# A nanobody against a Bdellovibrio EF-hand protein

A single leucine on a target loop sits among aromatic and aliphatic side chains from the starting nanobody's framework and CDR3. The target is an EF-hand domain-containing protein from an unclassified Bdellovibrio, possibly just one domain of it.

Target sequence: MKYFLNLLGLLVIAGCSTKPPSDRYVINSIKAADLDNSKSISRQEFKMYFQNRYAQIDAGDSGRLPAKRLCPAIFADRICEGADLNKDGYITIDELYSRLDVEFARVSAGKKDELTYKEFHQALLP

Starting nanobody: QVQLVESGGGVVQPGRSLRLSCAASGSTFSKYSMGWYRQAPGKQRELVASITSKGTLTNYADSVKGRFTISRDNSKNTMYLQMNSLKPEDTAVYYCYARRIYLDDDGDNSFELYWGQGTQVTVSS

Modelled complex:
């Protein structure tokens, strides 16, 4: 955690602070990710959900996004840990994909190609 | 509202090719990511391929990777699936979808999802 003053002289806590998503955000994210309404989310659906969110944020098609902008915006701080392999503060889609495979394995306990809704929710928690 | 109409399905022999089209109307096509699902008789739908709204990123099921190619032409409001080296296990009804994920005014996720009616692909000798 770091502190700094803004233009108004207010103390602002910045750094590794993360907030869990609202219940409504999670429910809508699940509905968006579970395209076939199968009551589970395949590994491919999981990756496509985050791919689409990445593409929305990368409006300029730069192919790389600041981690501090991307990761909180899509509740992917845990997914993003270690994603910036060259340590330049940016994450490419390929770096994100690699971390999505790791996170999928973690929340599914390594045992399946599908997530329950509860397991998908865990992937959005800090 | 977005309406999606698939075309290009048919009956072909193994090893042949088909090209599916998904034509969109009713809203701005370039806002939507798109893709294809398929459903074989007695099976759940499975995701075949997807493409982002700008066409810059694609994804494929392992079973079709290297054989199928998804593309889109935003000037024609149409997405395509080129299916090469078709196998009997590719037999299914193929559905296109269009999806948009965005933040609403309250900062929560929201989405739009539209499905086509499907087109039959049958691969048999």
């Amino acid at each position: 955690m770091k502190y700094f003053l803004n233009l108004l002289g207010l103390l602002v806590i910045a750094g590794c602070s993360t907030k869990p998503p609202s219940d409504r955000y999670v429910i809508n994210s699940i509905k968006a990710a579970d395209l076939d309404n199968s009551k589970s989310i395949s590994r491919q659906e999981f990756k496509m959900y985050f791919q689409n969110r990445y593409a929305q944020i990368d409006a300029g098609d730069s192919g790389r996004l600041p981690a501090k902008r991307l990761c909180p915006a899509i509740f992917a701080d845990r997914i993003c840990e270690g994603a910036d392999l060259n340590k330049d503060g940016y994450i490419t889609i390929d770096e994100l994909y690699s971390r999505l495979d790791v996170e999928f394995a973690r929340v599914s306990a390594g045992k399946k190609d599908e997530l329950t809704y509860k397991e998908f929710h865990q992937a959005l928690l800090p | 509202q977005v309406q999606l109409v698939e075309s290009g399905g048919g009956v072909v022999q193994p090893g042949r090719s088909l090209r599916l089209s998904c034509a969109a109307s009713g809203s701005t096509f370039s806002k939507y990511s798109m893709g294809w699902y398929r459903q074989a008789p007695g099976k759940q739908r499975e995701l075949v391929a997807s493409i982002t709204s700008k066409g810059t990123l694609t994804n494929y099921a392992d079973s079709v990777k290297g054989r199928f190619t998804i593309s889109r032409d935003n000037s024609k409001n149409t997405m395509y699936l080129q299916m090469n080296s078709l196998k009997p296990e590719d037999t299914a009804v193929y559905y296109c979808y269009a999806r948009r994920i965005y933040l609403d005014d309250d900062g929560d996720n929201s989405f739009e999802l539209y499905w086509g009616q499907g087109t039959q692909v049958t691969v048999s000798s």

All structures and effects here are computed, with none measured by experiment. Numbering is sequential along each chain, rather than by an antibody scheme.

That leucine is target L35. The rest of the site is mostly helical: CDR3 runs along target R24 to A32, while CDR2 and the framework cover Q44 to D61. Each round makes substitutions in the template, the best design so far.

## Round 1: S110G

S110G is predicted to weaken the interaction. This CDR3 serine only grazes target N28, and glycine makes no lasting contact. So little is lost that added loop flexibility may be the cause.

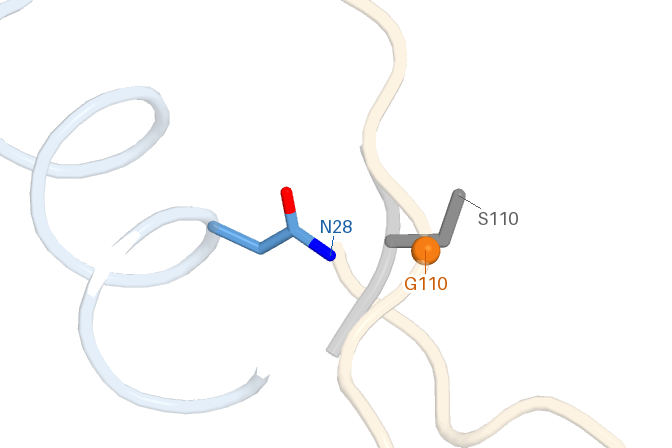
S110G near target N28, with the old side chain gray, the new one orange and target residues blue. These views use one predicted model apiece and draw its polar contacts as dashes; some don't hold up in repeat predictions, and the text doesn't count them.

## Round 2: I101L

The I101L variant is predicted to bind more strongly and becomes the template. In CDR3, isoleucine lies against target A32 and Y49, whereas leucine meets Y49, N52 and R53. Binder R99 also gains a hydrogen bond to N52, and W115 reaches L35. Moving the branch outward along the side chain probably improves the fit.

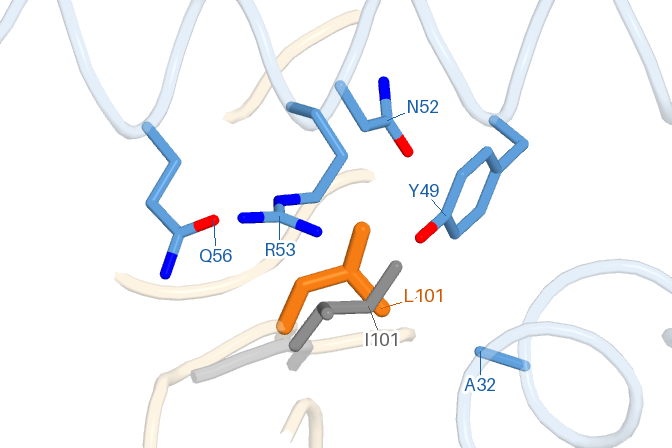
I101L with target A32, Y49, N52, R53 and Q56.

## Round 3: F111W

Modeled next is F111W, which appears to impair binding severely. The CDR3 phenylalanine rests on target K31 and A32; with tryptophan, the complex cannot be placed reliably. The larger ring may not fit against this helix.

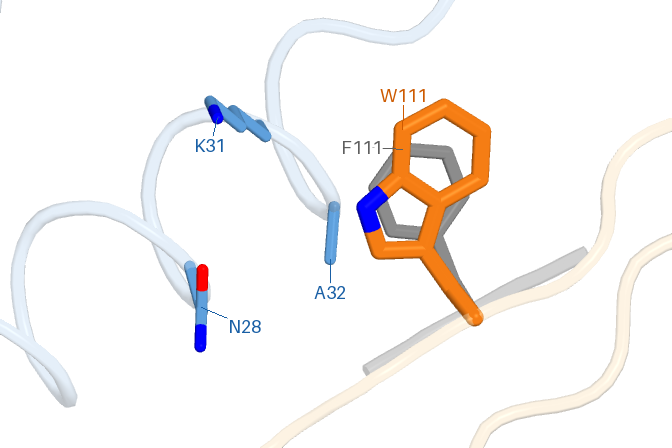
F111W with target N28, K31 and A32.

## Round 4: F111Y

F111Y gives a worse predicted binder. Tyrosine keeps the contacts with target K31 and A32, but binder R99 and L101 both lose N52. Even an added hydroxyl seems enough to disturb the loop.

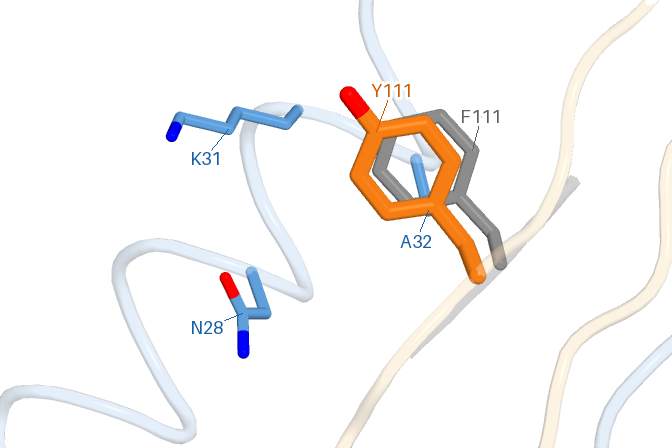
F111Y with target N28, K31 and A32.

## Round 5: L101F + F111I

L101F + F111I greatly weakens the predicted interaction. The template's contacts, from 101 to target Y49, N52 and R53 and from 111 to K31 and A32, give way to an uncertain pose. Either substitution, or both, could be responsible.

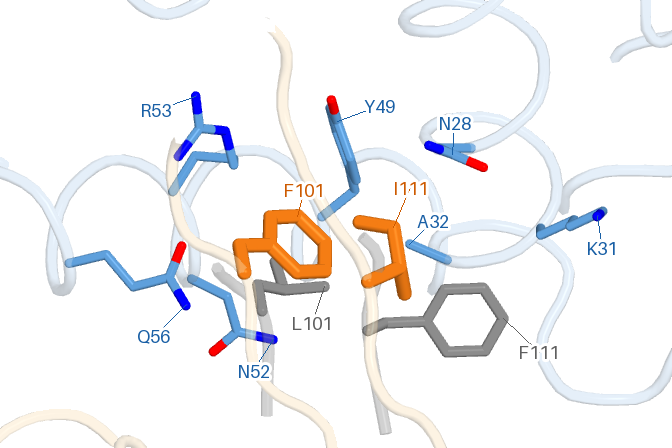
L101F + F111I with target N28, K31, A32, Y49, N52, R53 and Q56.

## Round 6: L103Y

The L103Y variant is expected to bind more strongly and is carried forward. Both residues merely brush target Y25, R53 and Q56, with tyrosine also skimming A73. Elsewhere in CDR3, N109 trades a hydrogen bond to Y49 for one to the Y25 backbone, and D106 loses its salt bridge to R24. These contacts do not readily explain the gain.

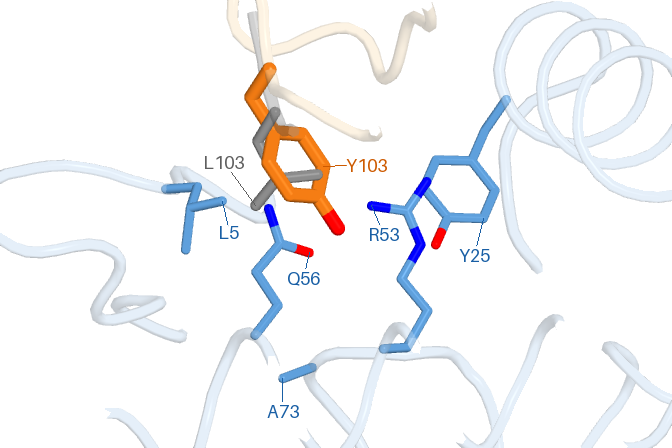
L103Y with target L5, Y25, R53, Q56 and A73.

## Round 7: D108I

In the model, D108I appears to enhance binding, so it joins the template. Aspartate forms a salt bridge with target R24; isoleucine instead settles against N28 and Y49, its backbone hydrogen-bonded to N28. CDR3 rearranges, bringing Y103 onto target F75 and D104 onto Y25. Burying a hydrophobic side chain plausibly pays better than an ion pair competing with water.

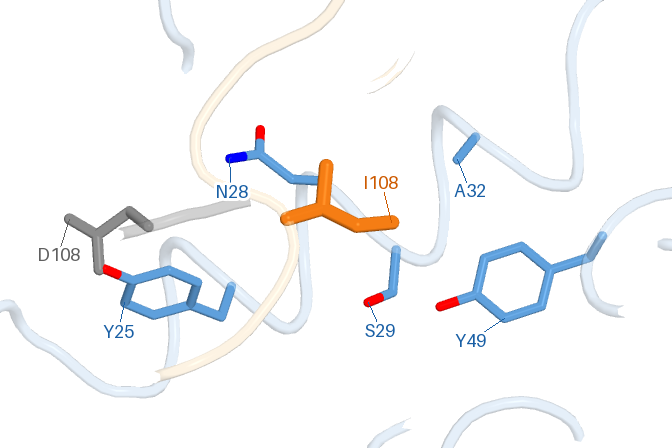
D108I with target Y25, N28, S29, A32 and Y49, the old binder superimposed on the new pose.

## Round 8: N109F

N109F brings essentially no change in predicted binding, and the template stands. Asparagine hydrogen-bonds to target R24 and N28. Phenylalanine keeps only the backbone bond to N28 but covers Y25, S29 and R53, so new packing may offset the lost bonds.

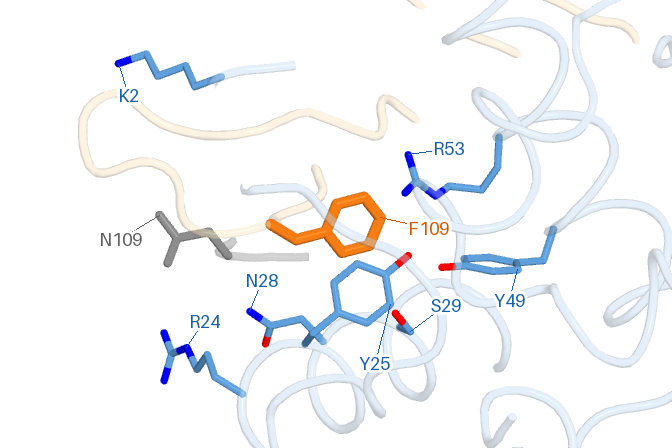
N109F with target K2, R24, Y25, N28, S29, Y49 and R53.

## Round 9: E112D

E112D leaves the predicted interaction about where it is and is not adopted. Neither acid makes persistent contact with the target, so shortening this CDR3 side chain should matter little.

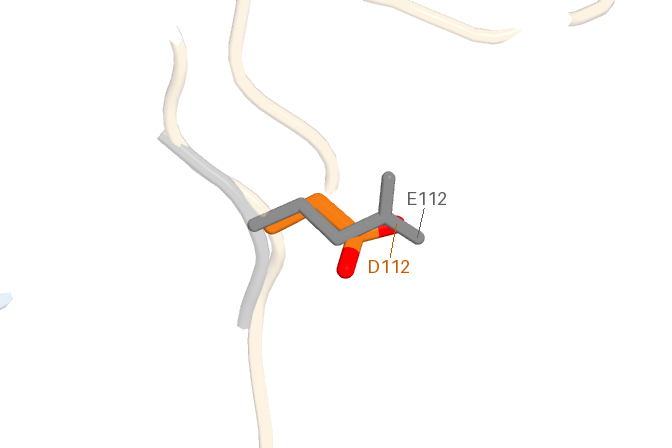
E112D, with no target residue close enough to draw.

## Round 10: G107Y

The G107Y variant is predicted to bind less strongly. Glycine lies just within reach of target Y25 and F75. Tyrosine makes firmer contact with Y25, but binder L101 leaves A32 and S50 leaves M48. The loop may need glycine's backbone freedom here.

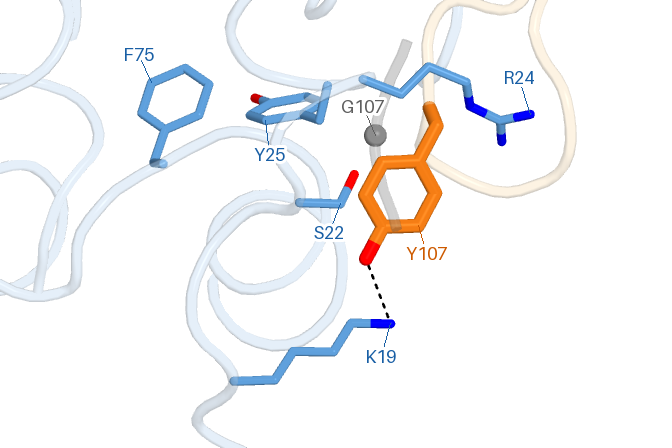
G107Y with target K19, S22, R24, Y25 and F75.

## Round 11: Y97F

Modeled at the base of CDR3, Y97F appears to leave binding largely unaffected, so tyrosine stays. Both rings lie on target L35, and phenylalanine also reaches M48. The hydroxyl looks dispensable beside these hydrophobic residues.

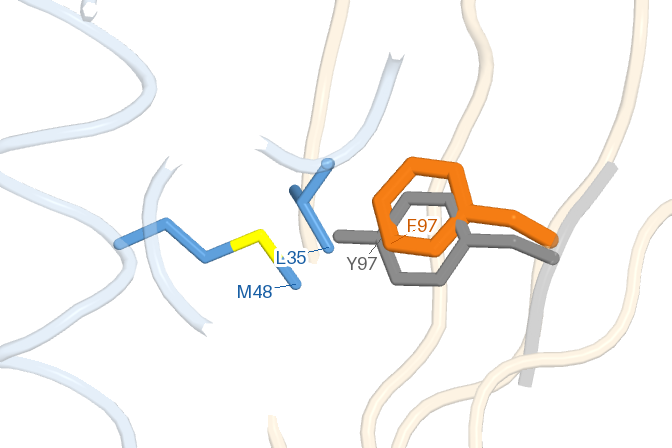
Binder Y97F with target L35 and M48.

## Round 12: L57I + R99Q

L57I + R99Q gives a better predicted binder and the new template. In CDR2, isoleucine retains leucine's contacts with target A55 and I93 and adds Q51 and Y54. In CDR3, glutamine, like arginine, touches L35 and hydrogen-bonds to the A32 backbone. Fuller packing or removal of a charge could help, but the two effects cannot be separated.

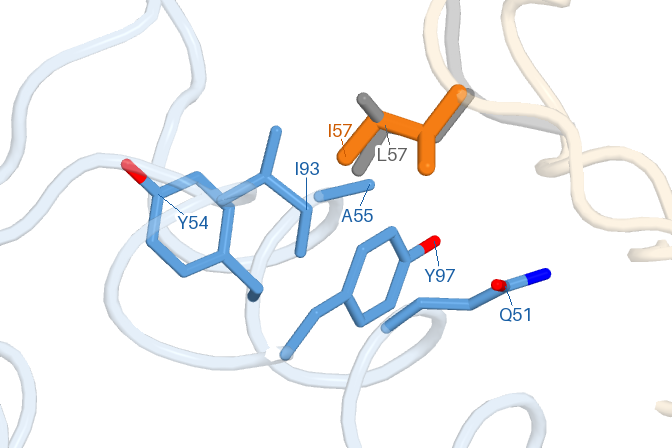
L57I with target Q51, Y54, A55, I93 and Y97.

## Round 13: L113N

L113N is predicted to weaken the interaction. This CDR3 position still meets target L35, but a polar amide is presumably a poorer partner for leucine. Binder L101 also loses A32, and Y103 loses F75.

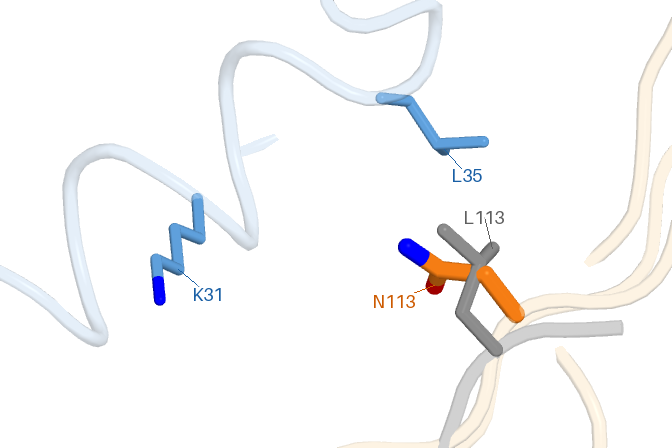
L113N with target K31 and L35.

## Round 14: N109F + F111P

The N109F + F111P variant is expected to bind about as strongly as the template, which is retained. F109 gives up the backbone bond to target R24 and spreads across Y25, N28, S29, Y49 and R53. Proline keeps position 111 on N28 and K31 and adds A32, while binder Y103 loses R53 and F75. At least alongside F109, position 111 apparently needs no aromatic ring.

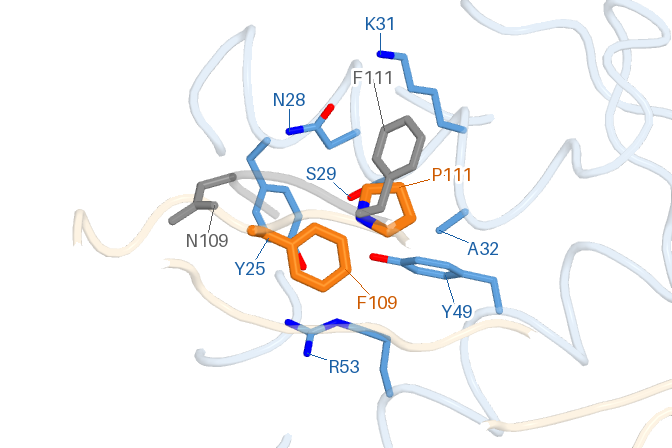
N109F + F111P with target Y25, N28, S29, K31, A32, Y49 and R53.

## Round 15: Y97N + N109H

Modeled together, Y97N + N109H appear to impair binding badly. Asparagine hardly reaches target L35, where tyrosine sits firmly, and histidine keeps the backbone bond to N28 but not R24. Binder Y37 also loses its hydrogen bond to E45. Since position 109 tolerates phenylalanine, losing the ring at 97 is the likelier cause, though neither substitution is tested alone.

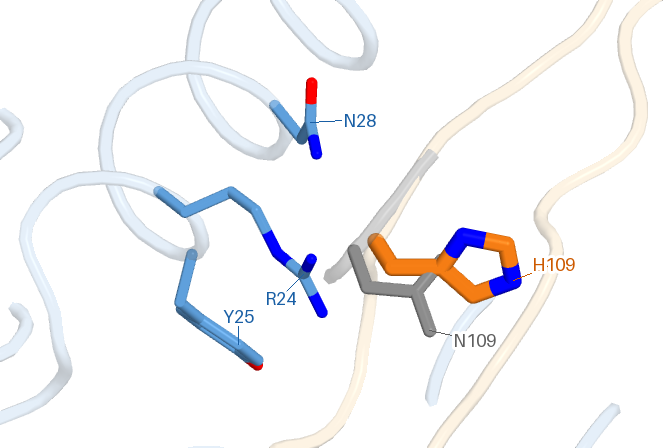
N109H with target R24, Y25 and N28.

## Round 16: N59R

N59R gives a much worse predicted binder. The CDR2 asparagine touches target K47 and hydrogen-bonds to target Y97. Arginine gains a salt bridge to D94 and a hydrogen bond to Q51, but binder S50 and T52 lose their contacts with Q51, and L47 loses E45. The long side chain probably displaces its neighbors.

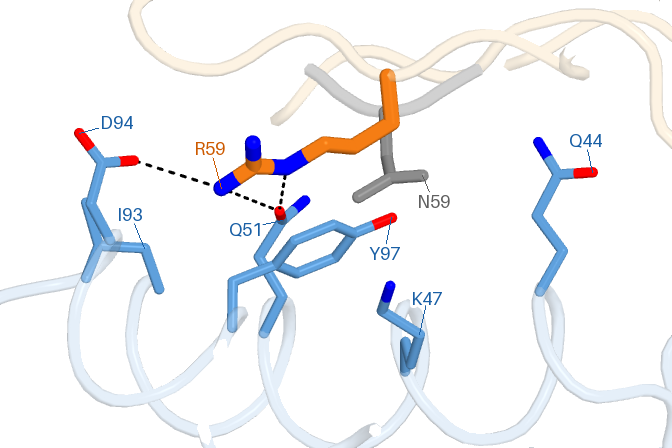
N59R with target Q44, K47, Q51, I93, D94 and Y97.

## Round 17: Q99H

Q99H leaves the predicted interaction roughly unchanged and is not kept. Histidine stays on target L35 and replaces the hydrogen bond to the A32 backbone with packing against A32, apparently an even trade.

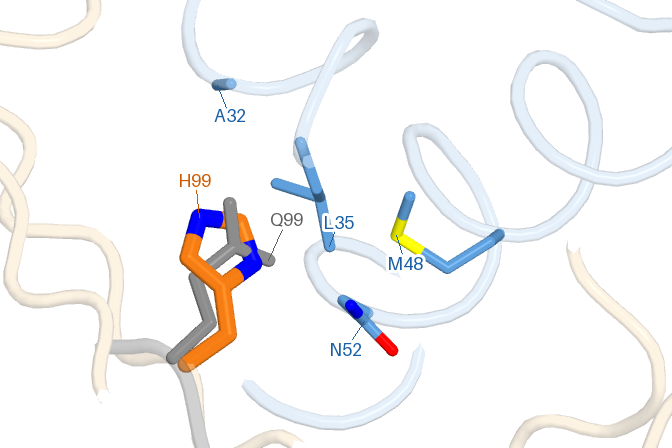
Q99H with target A32, L35, M48 and N52.

## The resulting design

The best design is the round 12 template, L57I + R99Q + I101L + L103Y + D108I. It is predicted to bind far better than the starting nanobody, with a confidently modeled interface.

Final nanobody: QVQLVESGGGVVQPGRSLRLSCAASGSTFSKYSMGWYRQAPGKQRELVASITSKGTITNYADSVKGRFTISRDNSKNTMYLQMNSLKPEDTAVYYCYAQRLYYDDDGINSFELYWGQGTQVTVSS

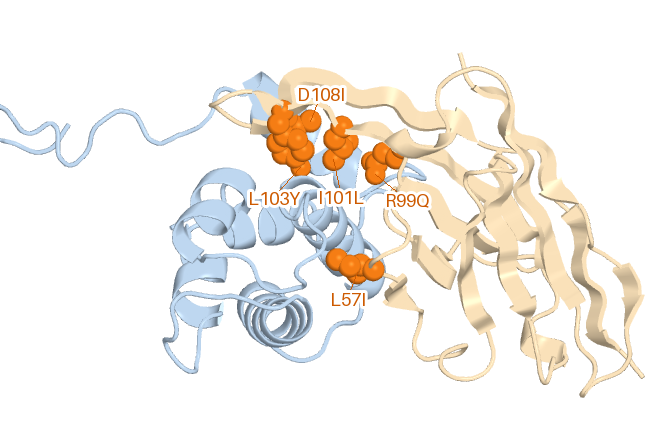
The final complex, with the target pale blue, the binder pale orange and substituted side chains as orange spheres.

## What this target wants

The predictions favor a hydrophobic collar around target L35, made of binder Y37, L113, W115 and a tyrosine or phenylalanine at 97. Neighboring 99 accepts glutamine or histidine. Further along CDR3, they favor leucine at 101 near target A32, tyrosine at 103 against R53 and F75, and isoleucine at 108 against N28 and Y49. Position 109 takes asparagine or phenylalanine, both keeping a backbone bond to N28.

In CDR2, the favored design has isoleucine at 57 against target Y54, A55 and I93, with small polar residues at 50, 52 and 59. The binder's K54 pairs with target D61 at the edge.

The models argue against anything larger than phenylalanine at 111, tyrosine at 107, glycine at 110, arginine at 59, and asparagine at 113 or probably 97. Salt bridges alone are a poor guide here: predicted binding improves when position 108 gives one up and falls sharply when position 59 gains one.